Interviewer: The target is a bacterial DUF2249 domain-containing protein: MAPEASTLDVREISPRERHPLIFQSFEDLTPGQSFTLVNDHDPKPLYYQLMAEHPGQAGWEYLESGPEVWQVRITRLAN

The starting binder is a nanobody, numbered sequentially along its chain: EVQLVESGGGVVQPGGSLRLSCVASRIDVSSSNMAWYRQTPGNQRDWLATIFRSGSILYADSVKGRFTVSRDNAKNTVYLQMNSLRPEDTALYYCRDFIRSYWGQGTLVTVSS

Folding the sequences together gives this model.
């Protein structure tokens, strides 16, 4: 199965509903697993929130940096 | 290839109920995050609800309290129970996991008197 099996595309989701969905998706990962977030703008505010709420527990890797499509691999670290 | 087949749509009067089914193959719904979406012609797709592999469920505000997601692992099926239906619920309804490799036909729900 291809790596895209863990993609969460929120571009079609109302902005107010994105945060709870993304955070529950992170909390549902087992350590070492990841998903790719696909967004229509830079999700940098989410990065700061994720690092504050789950310090040392999240990996963050930009795969595509706009201007129209932003993709970030979000990993639950196994530490 | 993962395949998801939606069914159970139909025509219903306002205030009515329908239960949609999403039968999966090549994945286990119990170990996947499964979601329902809907779309009307010319509009963006709206996320409705997700059931996570842990059993946690999130709903969009527009359907919270009226729609319920469940799954039957023995049948590898996810359900969307829709109650108190309104004309604005008229749409094509799709199920998806985190994979967005293709769109099936969906199942059409029409709410009209």
């Amino acid at each position: 199965m291809a790596p895209e099996a863990s993609t969460l595309d929120v571009r079609e989701i109302s902005p107010r509903e994105r945060h709870p969905l993304i955070f529950q998706s992170f909390e549902d990962l087992t350590p070492g697993q990841s998903f790719t977030l696909v967004n229509d703008h830079d999700p940098k505010p989410l990065y700061y929130q994720l690092m504050a709420e789950h310090p040392g527990q999240a990996g963050w890797e930009y795969l595509e940096s706009g201007p129209e499509v932003w993709q970030v691999r979000i990993t639950r670290l196994a530490n | 290839e993962v395949q998801l087949v939606e069914s159970g749509g139909g025509v219903v009067q306002p205030g009515g109920s329908l239960r949609l089914s999403c039968v999966a193959s090549r994945i286990d719904v119990s170990s996947s995050n499964m979601a329902w979406y809907r779309q009307t012609p010319g509009n963006q797709r709206d996320w409705l609800a997700t059931i996570f592999r842990s059993g946690s469920i999130l709903y969009a505000d527009s359907v919270k309290g009226r729609f319920t997601v469940s799954r039957d692992n023995a049948k590898n099926t996810v359900y969307l129970q829709m109650n108190s239906l309104r004309p604005e619920d008229t749409a094509l309804y799709y199920c998806r996991d985190f994979i967005r490799s293709y769109w099936g036909q969906g199942t059409l729900v029409t709410v009209s008197s």

Where does it sit?

Designer: Against a target helix including E17, P20, L21, Q24, S25 and D28, the T7–L8 strand, and nearby loops. The binder's CDR2 faces the helix, its CDR3 meets the strand, and its framework W47 touches the target's I13, E17 and L21. All structures and binding effects here are computed, not measured. Each round mutates the template, the best design so far.

Interviewer: The first round is T50->A/F52->V/S54->D, in CDR2. T50 touches target L21, F52 lies across L21, Q24, S25 and D28, and S54 hydrogen-bonds to D28.

Designer: It ranks lower, with no reliable placement. Smaller side chains probably leave the helix uncovered, and aspartate may repel target D28.

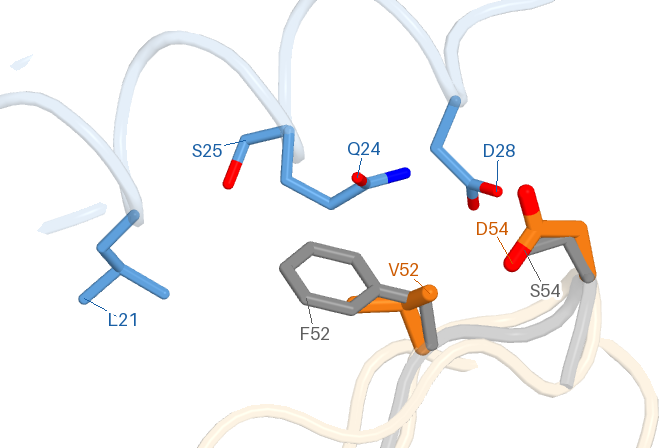
F52->V/S54->D near target L21, Q24, S25 and D28, with old side chains gray, new ones orange and target residues blue. The close-ups each come from a single predicted structure, whose polar contacts are dashed; a bond that most other predictions lack is treated as absent in the text.

Interviewer: What about S32->V, in CDR1, where serine has no consistent target contact?

Designer: The ranking is essentially unchanged, so the template stays. Valine finds no steady partner either, though the pose shifts, trading contacts elsewhere.

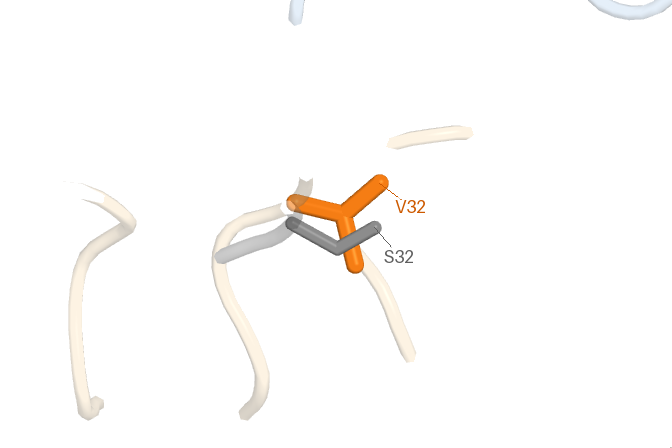
S32->V, with no target residue close enough to draw.

Interviewer: And F98->H? This CDR3 phenylalanine rests against target L8 and forms a backbone hydrogen bond with T7.

Designer: That underperforms in silico, and the pose becomes uncertain. Histidine is probably too polar beside that leucine.

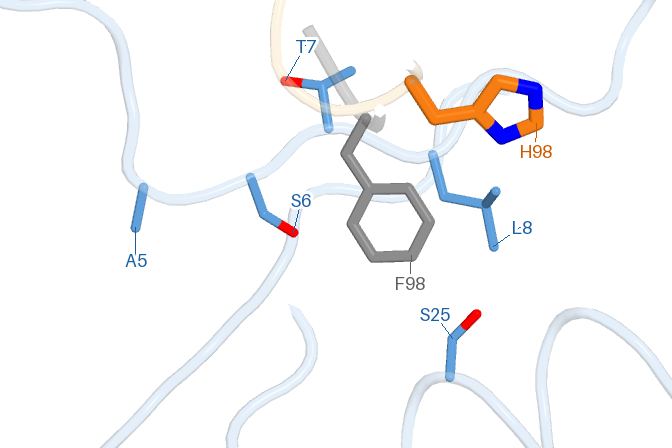
F98->H near target T7 and L8.

Interviewer: Next is S54->H/S56->K/I99->F. S54 hydrogen-bonds to target D28, S56 grazes Q24, and I99 only brushes E4, A5 and T7.

Designer: This ranks far higher and becomes the template. F99 nestles among target S6, L8, S25 and F35, pairing its backbone with T7. H54 leans on D28, K56 on Q24, and the binder's F98 and R100 gain contacts with I13 and E4, respectively. The ring plausibly fills a hollow that isoleucine misses, though no mutation is isolated.

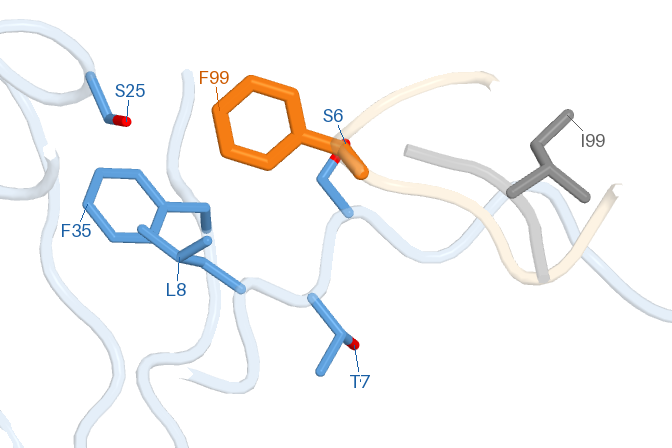
I99->F among target S6, T7, L8, S25 and F35.

Interviewer: How does R53->M/F99->L fare? R53 hydrogen-bonds to target T30 and D28's backbone, while F99 occupies that hollow.

Designer: It is expected to reduce affinity. M53 hardly reaches D28, and L99 keeps only target T7 and L8. Lost hydrogen bonds and poorer filling could both contribute.

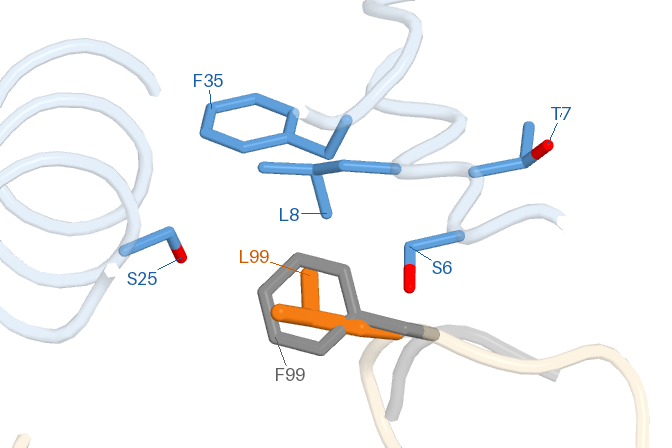
F99->L near target L8, S25 and F35.

Interviewer: Consider L58->V/F98->Y/F99->L. L58 covers target P20 and L21, F98 meets L8, I13 and L21, and F99 sits between L8 and S25.

Designer: The ranking falls sharply, without a dependable pose. Two side chains shrink and a hydroxyl enters a nonpolar patch, which may together disrupt the packing.

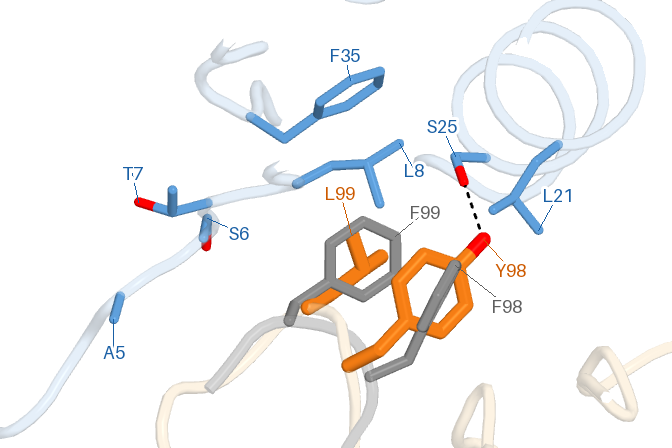
F98->Y/F99->L near target L8, L21 and F35.

Interviewer: Then L58->N/F99->Y/R100->Y? Besides the same contacts at 58 and 99, this involves R100's salt bridge to target E4.

Designer: It underperforms badly in silico, and the model cannot settle on a placement. Polar asparagine against target L21 and the loss of arginine's charge are plausible causes.

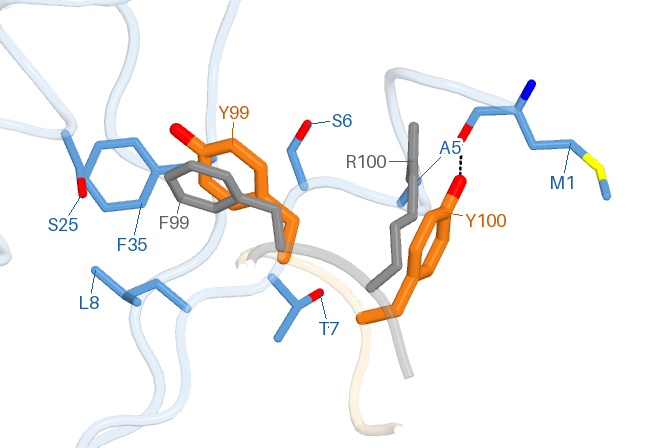
F99->Y/R100->Y near target A5, S6 and L8.

Interviewer: What of S32->V/N33->S? S32 lacks a steady partner, and N33 just skims target D28.

Designer: The pair ranks higher and is carried forward. Neither new residue touches the target consistently, so contacts don't explain it. S32->V alone was neutral on the earlier template, which hints at N33->S or the combination.

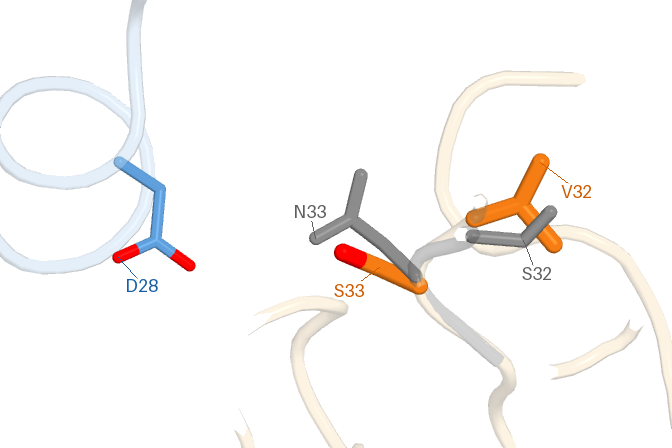
S32->V/N33->S near target D28.

Interviewer: Now F98->P, replacing the ring against target L8, I13 and L21.

Designer: A large drop in affinity is predicted. Proline only grazes T7 and L8, and the binder's R96 loses a salt bridge to target E12. New polar bonds to D28 apparently cannot replace the nonpolar cover, and proline may also distort CDR3.

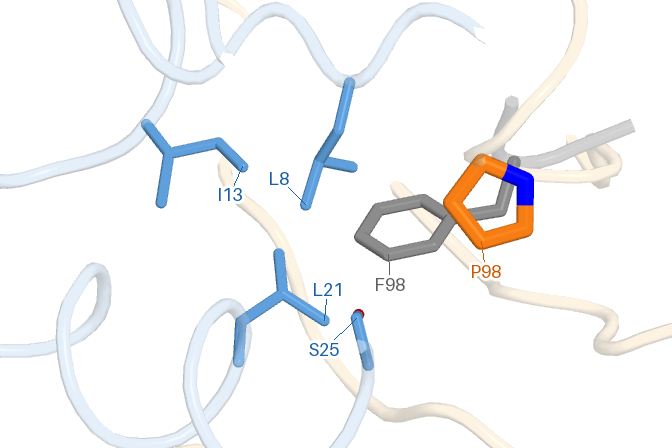
F98->P beside target L8, I13 and L21.

Interviewer: And F52->N/L58->V/R100->L? F52 and L58 cover the target helix around L21, while R100 bonds to E4 and A5's backbone.

Designer: That ranks far lower, with no trustworthy pose. It probably strips both helix packing and a charge pair, in shares we cannot separate.

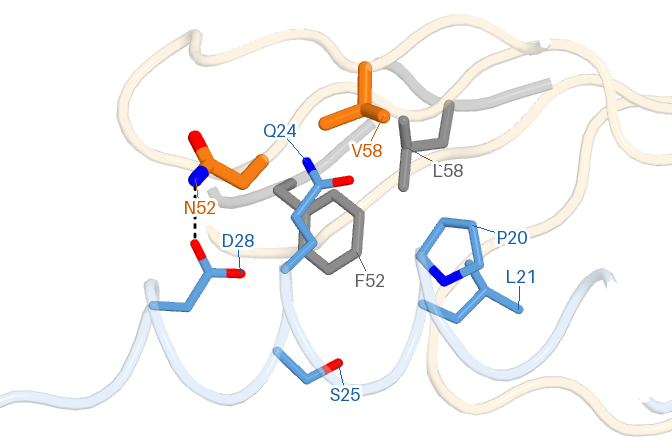
F52->N/L58->V near target P20, L21 and Q24.

Interviewer: What does L58->F do, where leucine contacts target P20 and L21?

Designer: It is expected to enhance affinity, and joins the template. F58 keeps both partners and reaches Q24, so a broad ring seems to suit this helix face. The binder's W47 gains a backbone hydrogen bond to target E12, though K56's packing against Q24 and R96's salt bridge are lost.

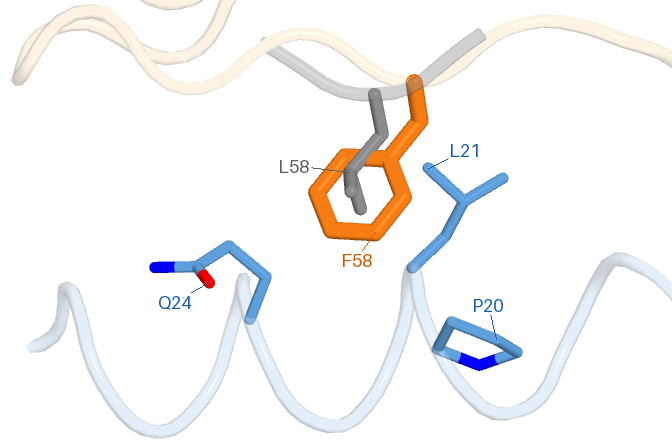
L58->F against target P20, L21 and Q24.

Interviewer: Take F99->Y by itself. F99 currently contacts target S6, L8 and S25, with its backbone bonded to T7.

Designer: It ranks about level, and the template keeps phenylalanine. Tyrosine preserves those contacts and hydrogen-bonds to S25, while the binder's F52 loses touch with that serine. The new bond may merely repay the cost of burying a hydroxyl.

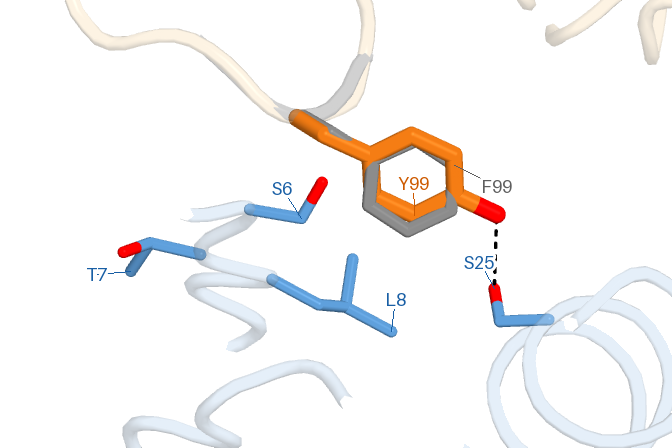
F99->Y near target S6, T7, L8 and S25.

Interviewer: How about F52->H/Y59->W/F99->M? F52 spans target L21, Q24 and S25, Y59 brushes E17, and F99 fills the hollow by L8.

Designer: It ranks much lower, and its placement is unreliable. Replacing both phenylalanines, one with a polar ring and one with a flexible chain, probably loosens the fit. Tryptophan's part is unclear.

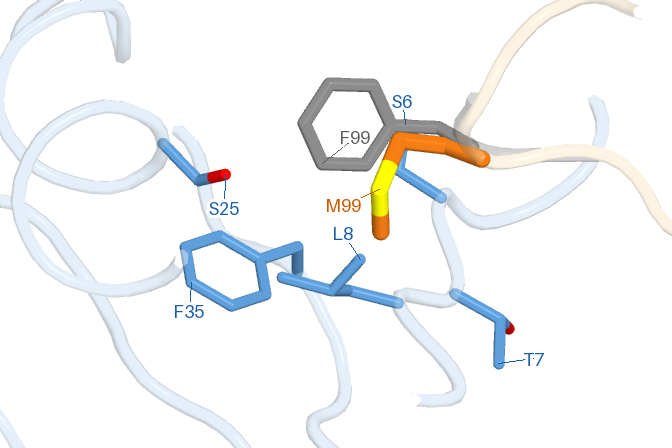
F99->M near target L8, S25 and F35.

Interviewer: Next, F58->N, at the ring covering target P20, L21 and Q24.

Designer: This underperforms the template in silico. Asparagine retains only L21, and although neighboring binder residues gain contacts with Q24 and D28, a small polar group seems a poor cover for proline and leucine.

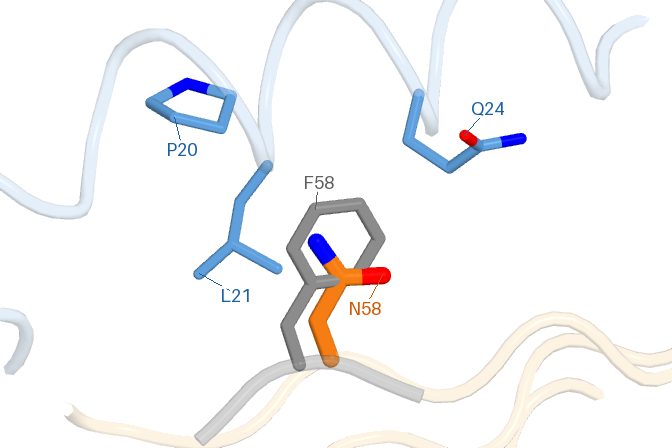
F58->N near target P20, L21 and Q24.

Interviewer: And F52->L/K56->T? F52 lies over target L21, Q24 and S25, whereas K56 now only skims Q24.

Designer: Predicted affinity falls steeply. L52 misses S25, and T56 remains marginal. The binder's W47 loses target E12 and L21, and its D61 loses a backbone bond to E17, despite gains around D28. The ring may help seat the whole binder, but the mutations aren't separated.

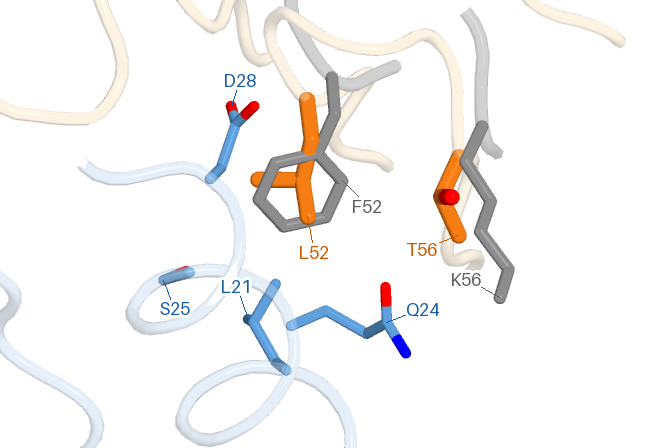
F52->L/K56->T near target L21, Q24 and S25.

Interviewer: What happens with T50->S/F58->L? T50 lightly touches target L21, and F58 spans P20, L21 and Q24.

Designer: It ranks lower. Both replacements keep the same partners, so the contacts offer little explanation. Leucine may cover less surface, consistent with the earlier gain from L58->F.

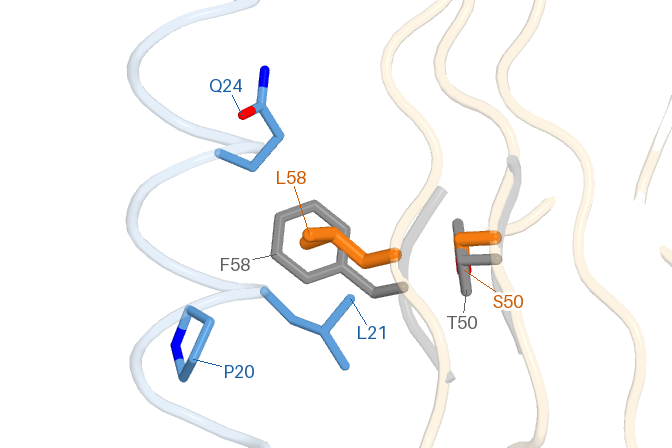
T50->S/F58->L near target P20, L21 and Q24.

Interviewer: Which design is best overall?

Designer: The one carrying S32->V/N33->S/S54->H/S56->K/L58->F/I99->F. It ranks far higher than the start, with a confidently predicted interface: EVQLVESGGGVVQPGGSLRLSCVASRIDVSSVSMAWYRQTPGNQRDWLATIFRHGKIFYADSVKGRFTVSRDNAKNTVYLQMNSLRPEDTALYYCRDFFRSYWGQGTLVTVSS

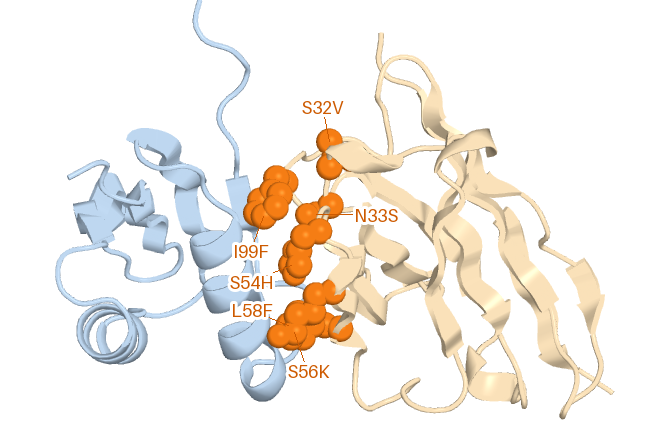
The final complex, with the target pale blue, the binder pale orange and mutated side chains as orange spheres.

Interviewer: So what does this target want from a binder?

Designer: The predictions favor aromatic cover around the target's L8 and L21. Binder F52 and F58 lie along the helix, F98 bridges L8, I13 and L21, and F99 fills the hollow by S6, L8 and S25 while pairing with T7's backbone. Tyrosine serves about equally at 99. Framework W47 extends the cover over I13, E17 and L21.

Around that core, the favored design offers polar partners to acidic target residues: R100 forms a salt bridge with E4, while R53 and H54 hydrogen-bond to D28's backbone and side chain, respectively. Their individual value is less certain, since they change only alongside other mutations.

The predictions disfavor histidine or proline at 98 and smaller or polar residues at 58. Combinations that replace F52, put leucine or methionine at 99, or remove R100 also rank lower, and extra polar contacts do not appear to make up for a lost ring.